# Refining a nanobody against serine O-acetyltransferase

The target was serine O-acetyltransferase from the Vibrio harveyi group.

Target sequence: MQVDKICVALYRCSYFFYNNKLKLIANIFRLLNVIIFSCHISPKAKLGKGIKLAHPTGIVIGDGVEVGDNCLIAQNVTLGVKNFYRNEYPKIGDNVVICANAVVLGDISVGNNVIIGANSTVIFDVPNNKVAIGSPARFKEFVL

Starting nanobody: EVQLVESGGGLVQAGGSLRLSCVASGIDSSLDHMAWYRQPPGNERDWVATIKGDDTKYADSVKGRFTVSRDNAKNTLYLQMNSLEPEDTATYYCWDKKNDIWGQGTLVTVSS

The predicted pose of the binder on its target:
Amino acid sequence: MQVDKICVALYRCSYFFYNNKLKLIANIFRLLNVIIFSCHISPKAKLGKGIKLAHPTGIVIGDGVEVGDNCLIAQNVTLGVKNFYRNEYPKIGDNVVICANAVVLGDISVGNNVIIGANSTVIFDVPNNKVAIGSPARFKEFVL
Amino acid sequence: EVQLVESGGGLVQAGGSLRLSCVASGIDSSLDHMAWYRQPPGNERDWVATIKGDDTKYADSVKGRFTVSRDNAKNTLYLQMNSLEPEDTATYYCWDKKNDIWGQGTLVTVSS
């Protein structure tokens, strides 16, 4: 059994019980993820099918985050609010790769088929089919 | 089909002002969520400003100098650029999130 699949399964359980009004049980699964993997994944977050949490440690995924299908999230990635006083969370498309230590913050959209480079800070919309690199990130087209 | 056409670029002295326009056309055109990006010579494309509904946001490098606005009657997005500096030299692009399309760009050159 791969370690990343256990981390995802704990999140899926937390999400299930949260949406069935069993918040106390949902929080137990959330806390198991914190204790075992040091991952803070909200039961309210919407993570699509086929998600992979590569090297699942130090991952933070906030309450309002939405992530599409077949995405990969590496270690120490943060998906959350930009302003602690506003509940504004990123919405991320399908087939997105978020490399190690990337930070994606605020009420922004990341399109489909995007690569967010390691150590990148993304605080604005990223169109489909881009590579976003840097702090703050800049982007370019995919090179075939 | 939606098209975006930028205009208003040119050569300007440092400290000067320019107003860029982005005219949207097509059946499904909308000005609800639009952004300006710029590409300095030899560099990647940077974010400049976003307008989303009534909200505007700006990159730190342009706050207080640039203003994004729209005129729905003319189906046009504007970027007012004041106190221009040589580092503002770039090709400026408008982007429409709804249709994921870009304009062709308009060149702004700021001389010292």

All structures and binding effects described here were predicted by computation, not measured in a laboratory.

## Round 1: K52->T and D100->G

Two changes were made to the binder: K52->T in CDR2 and D100->G in CDR3. K52 had formed a salt bridge with target D107, while D100 had rested against target N128 and hydrogen-bonded to it.

The predicted outcome for binding was a steep decline. No reliable binding arrangement emerged, and neither change could be blamed separately. The starting nanobody remained the parent, the best design so far.

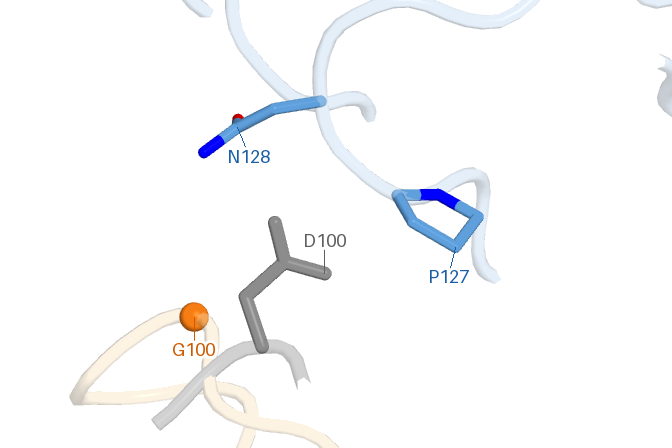
Binder change D100->G near target P127 and N128, with the old side chain gray, the new residue orange and target residues blue. Only one of the repeated predictions is pictured each time, with dashes for its possible hydrogen bonds; some don't hold up in repeat predictions, and the text doesn't count them.

## Round 2: K57->T

Binder K57, in CDR2, only grazed target D107. K57->T was worth a look, because it left predicted binding about where it was.

The threonine made no lasting contact with the target, suggesting that this position contributed little in this parent. The lysine was kept.

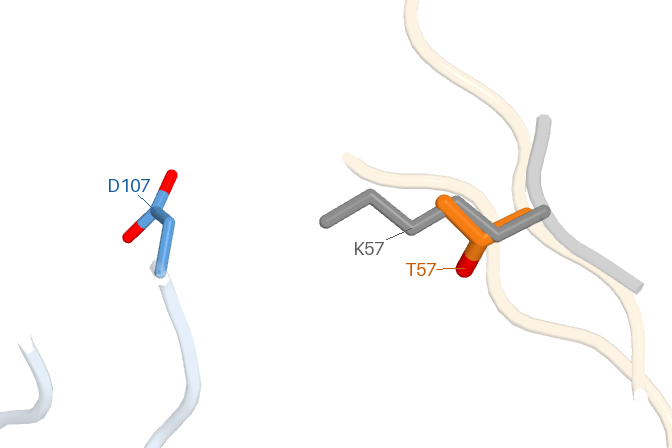
Binder change K57->T, shown with target D107.

## Round 3: W95->F and D100->S

In the binder's CDR3, W95 lay against target D125 and P127, and D100 hydrogen-bonded to target N128. W95->F with D100->S gave a better predicted binder, which became the parent.

The nanobody shifted on the target. F95 kept the tryptophan's partners, while S100 touched target P127 and made a backbone-to-backbone hydrogen bond with N128. Binder H33 switched its hydrogen bond from target D125 to D107, and binder Y37 left target F139 to engage D125 more closely. Smaller side chains may have allowed this resettling, but the credit belonged to the pair.

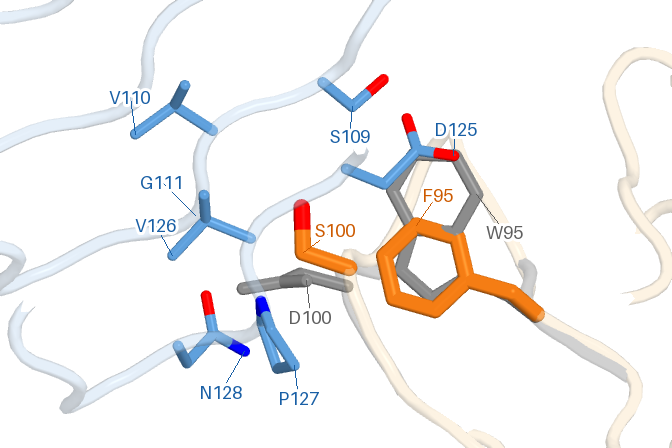
Binder changes W95->F and D100->S near target D125, P127 and N128, with the old binder overlaid on the new pose.

## Round 4: S100->D

S100->D restored the binder's original aspartate, replacing the serine that contacted target P127 and N128. Predicted affinity after this change was sharply reduced.

The variant could not be placed on the target with confidence. With F95 present, position 100 evidently mattered, perhaps because a charged carboxylate was costly to strip of water against this loop. S100 stayed.

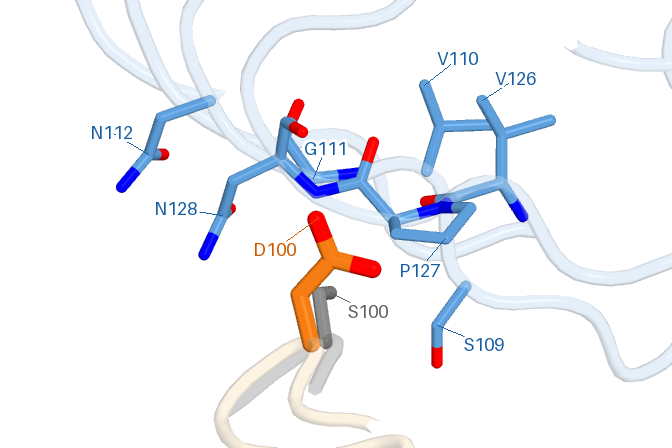
Binder change S100->D, overlaid on the parent's pose near target S109, P127 and N128.

## Round 5: S100->N

The same binder serine, beside target P127 and N128, was changed again: S100->N. The outcome for predicted binding was essentially no change.

The asparagine hydrogen-bonded to target S109 and to the backbones of S109 and V126. Meanwhile, backbone hydrogen bonds from binder R45 to target R138 and from binder N99 to target N128 disappeared, so gains and losses may have cancelled. Asparagine resembles aspartate but is neutral, which pointed to charge as the problem in round 4. The parent was retained.

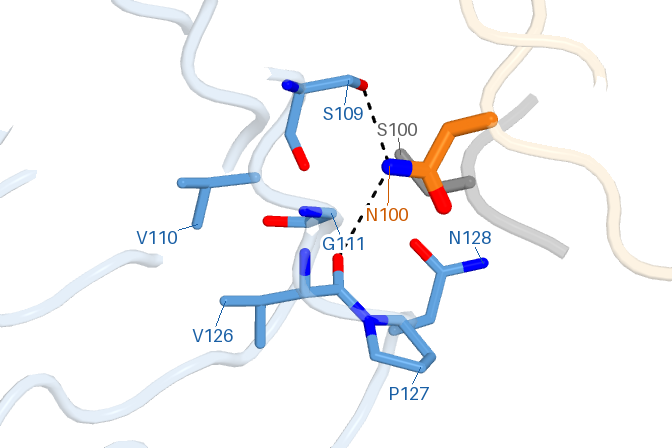
Binder change S100->N among target S109, V126, P127 and N128.

## Round 6: K97->Q and S100->T

Binder K97, in CDR3, formed a salt bridge with target D125 and hydrogen bonds with S109 and the backbone of D107. Binder S100 lay by target P127 and N128. K97->Q with S100->T merited a look, because it severely impaired predicted binding.

No dependable complex was obtained. Either the lost positive charge or threonine's extra methyl group could have been responsible, and both changes were dropped.

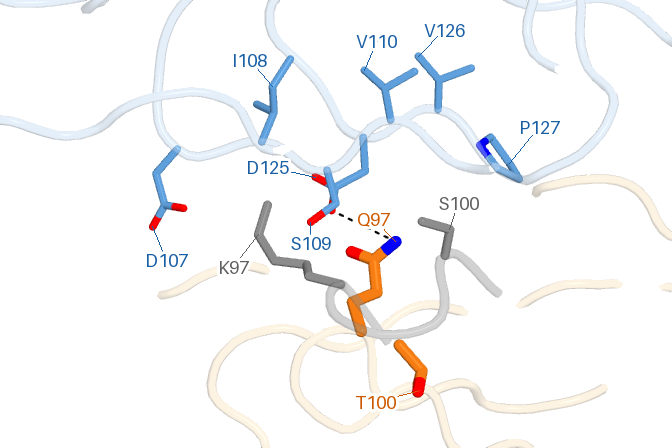
Binder changes K97->Q and S100->T near target D107, S109, D125 and P127.

## Round 7: F95->Y

The ring of binder F95 sat against target D125 and P127. F95->Y, which added only a hydroxyl, gave a much worse predicted binder.

The tyrosine still touched target D125 and gained a hydrogen bond to S109, but binder N99 and S100 lost their backbone bonds to target N128. The longer side chain may have displaced CDR3 at a cost the new bond could not repay. F95 stayed.

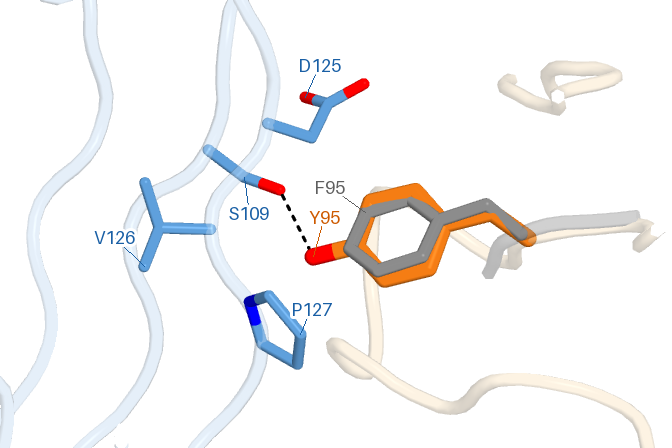
Binder change F95->Y beside target S109, D125 and P127.

## Round 8: K97->N

K97->N replaced the binder lysine that paired with target D125 and reached the backbone of D107. Modelled affinity afterward was greatly reduced.

The variant found no convincing position on the target. Since this change came alone, it suggested that position 97 needed length, positive charge or both to suit these acidic residues. The parent stood.

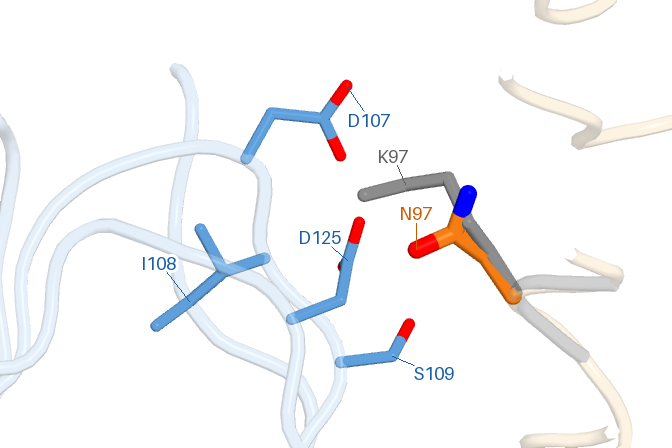
Binder change K97->N, superimposed on the parent's pose near target D107, S109 and D125.

## Round 9: F95->L

The binder received F95->L, exchanging the ring against target D125 and P127 for a smaller aliphatic side chain. The computed outcome for binding was an improvement, and the variant became the parent.

L95 touched only target D125, but its CDR3 neighbors found new interactions. K97 added a salt bridge to target D107, the K98 backbone hydrogen-bonded to target K91, and S100 hydrogen-bonded to target S109. Although some contacts with target P127 and N128 were lost, less bulk at position 95 probably let the loop settle more favorably.

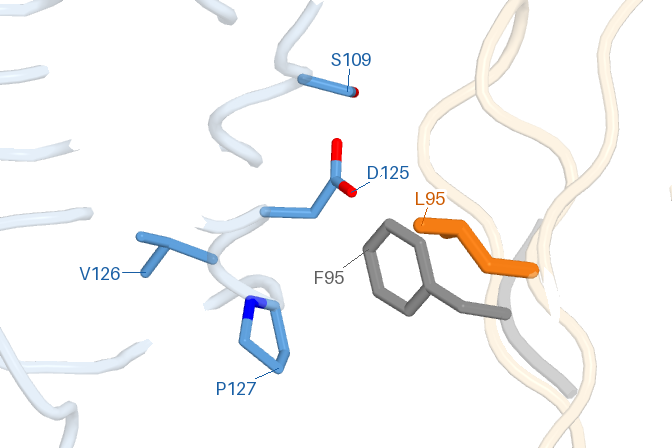
Binder change F95->L beside target S109, D125 and P127.

## Round 10: H33->K

Binder H33, in CDR1, hydrogen-bonded to target D107. H33->K deserved a look, because it weakened predicted binding.

K33 formed a salt bridge with target D107, as did binder K52, but binder K97 lost its own bridge to that residue. The lysines seemed to compete for the same carboxylate, so extra charge brought no net benefit. H33 was kept.

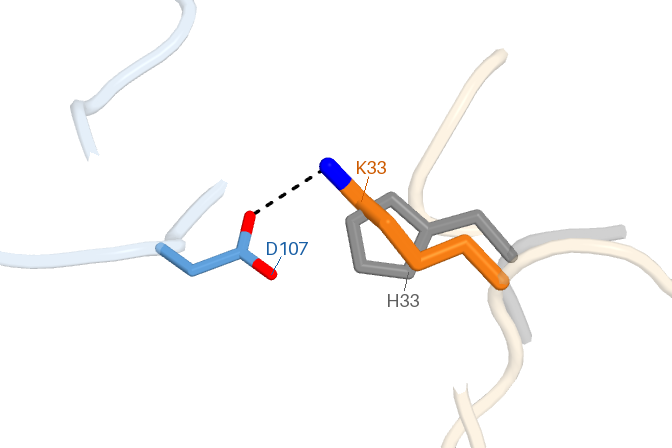
Binder change H33->K next to target D107.

## Round 11: K97->R

Binder K97 now formed salt bridges with target D107 and D125. K97->R yielded a better predicted binder and was carried into the parent.

The arginine preserved those bridges and the hydrogen bond to the D107 backbone. It lost the hydrogen bond to target S109 but added packing against I108 and D125. Its longer reach and broad guanidinium group likely spanned the aspartates more snugly while supplying the same charge.

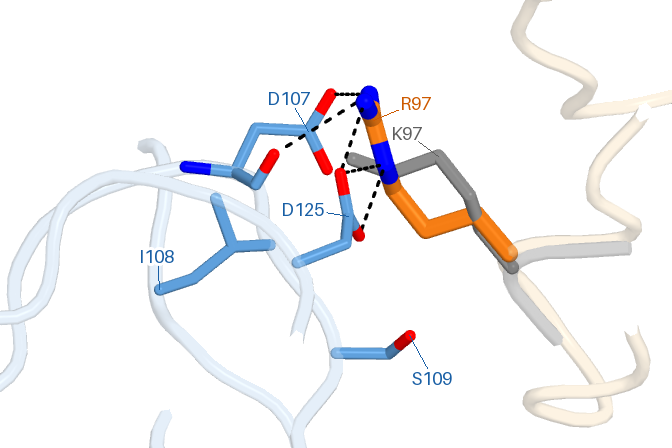
Binder change K97->R among target D107, I108, S109 and D125.

## Round 12: T50->I

T50->I put a larger, nonpolar side chain in the binder's CDR2, where threonine had just brushed target D107. Expected affinity after the change was far lower.

No trustworthy arrangement was found, and the threonine's faint contact did not explain so large a loss. T50 stayed.

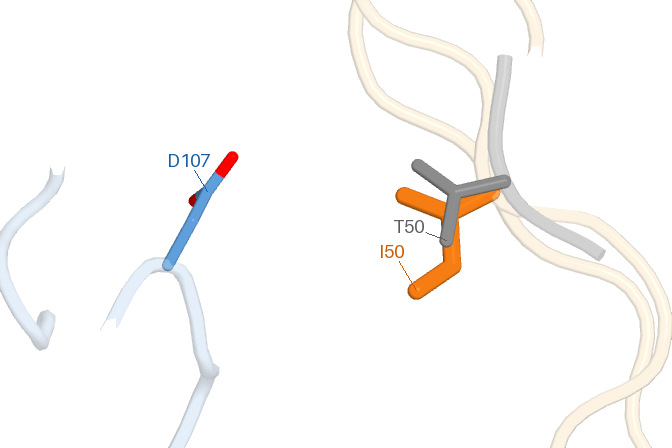
Binder change T50->I, shown with target D107.

## Round 13: S100->Y

The change S100->Y was made to the binder, whose serine now hydrogen-bonded to target S109. The predicted result for binding was a large decline.

The tyrosine spread across target K91, G93, S109, V110 and G111, and its backbone bonded to N128, but the S109 hydrogen bond was gone. Broader contact apparently could not replace a small, well-placed polar group. The change was discarded.

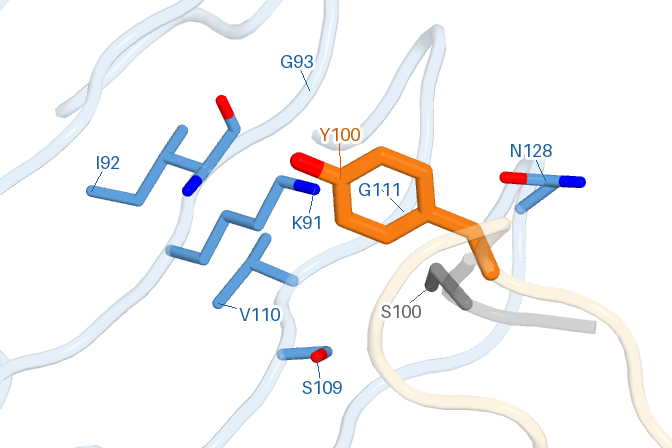
Binder change S100->Y near target K91, G93, S109, G111 and N128.

## Round 14: K52->R and K98->L

Binder K52 by now made only glancing contact with target D107, and the backbone of binder K98 hydrogen-bonded to target K91. K52->R with K98->L was worth examining, because it strongly impaired modelled binding.

Without a well-defined complex, the cause remained unclear and could not be assigned to either change. Both lysines were retained.

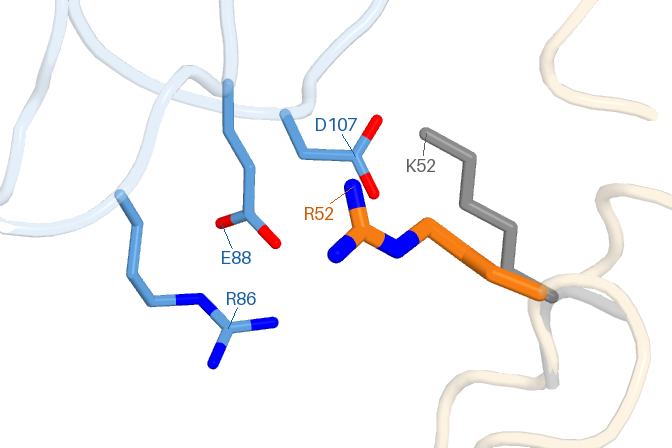
Binder change K52->R, overlaid on the parent's pose near target R86, E88 and D107.

## Round 15: S100->H

S100->H put an imidazole ring where the binder's serine had hydrogen-bonded to target S109. The prediction: a worse binder.

The histidine hydrogen-bonded to target S109 and the V110 backbone, and pressed against K91, I92, G93 and G111. However, binder W47 lost contact with target F124, and binder K98 lost its bond to target K91. The ring's bulk may have nudged the nanobody aside, with its hydrogen bonds limiting the damage. The parent was unchanged.

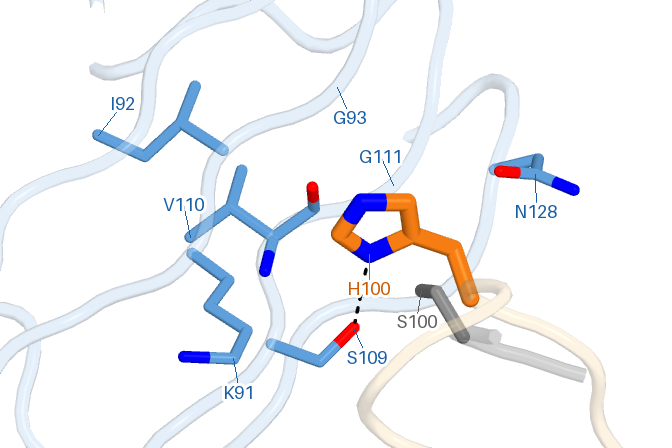
Binder change S100->H near target K91, I92, G93, S109 and V110.

## Round 16: S100->L

S100->L swapped the binder serine bonded to target S109 for a purely hydrophobic side chain. Predicted affinity after the swap was much reduced.

The leucine touched target K91 and S109 but offered no hydrogen bond. Packing was also lost between binder W47 and target F124, and between binder R97 and target D125. As with tyrosine, added bulk without the S109 bond seemed especially costly, and S100 stayed.

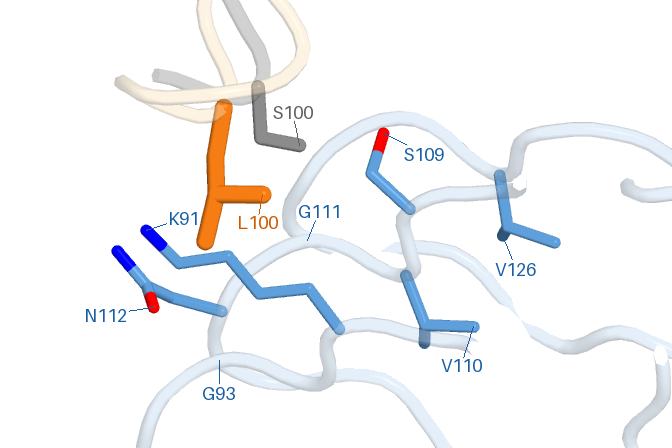
Binder change S100->L near target K91, S109 and V110.

## What the predictions favored

The best design came from round 11. It carried W95->L, K97->R and D100->S, and was predicted to bind far better than the starting nanobody, with a confidently modelled interface.

Final nanobody: EVQLVESGGGLVQAGGSLRLSCVASGIDSSLDHMAWYRQPPGNERDWVATIKGDDTKYADSVKGRFTVSRDNAKNTLYLQMNSLEPEDTATYYCLDRKNSIWGQGTLVTVSS

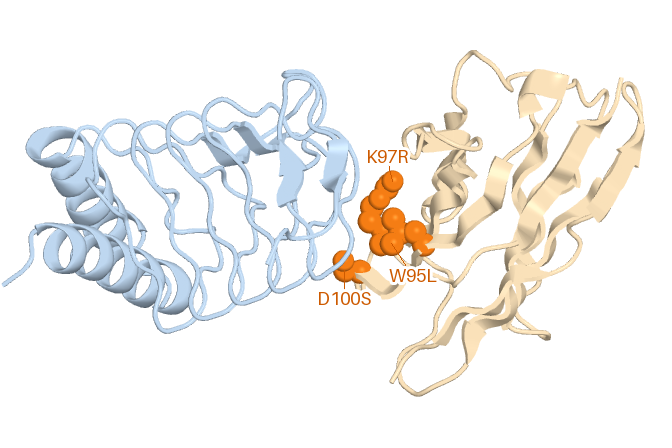
The final complex, with the target pale blue, the binder pale orange and the side chains that differ from the start as orange spheres.

The modelled interface centered on target D107 and D125. The binder's framework supported it, with Y37 and W102 at target D125, W47 at target F124, and E44, R45 and D46 along target R138 and F139. Those positions were never varied, so their preferences remained unknown. Binder K57 ended up paired with target E88, though close to the like charge of R86.

In CDR3, the predictions favored a modest hydrophobic side chain at 95, with leucine ahead of phenylalanine and tyrosine. They favored a long, positive residue at 97, preferably arginine, to bridge the target's aspartates. At 100 they favored a small, neutral hydrogen-bonding partner for target S109: serine, with asparagine comparable in an earlier parent.

They argued against neutralizing binder position 97, placing bulk or negative charge at 100, replacing T50 with isoleucine, and crowding target D107 with another lysine in place of binder H33.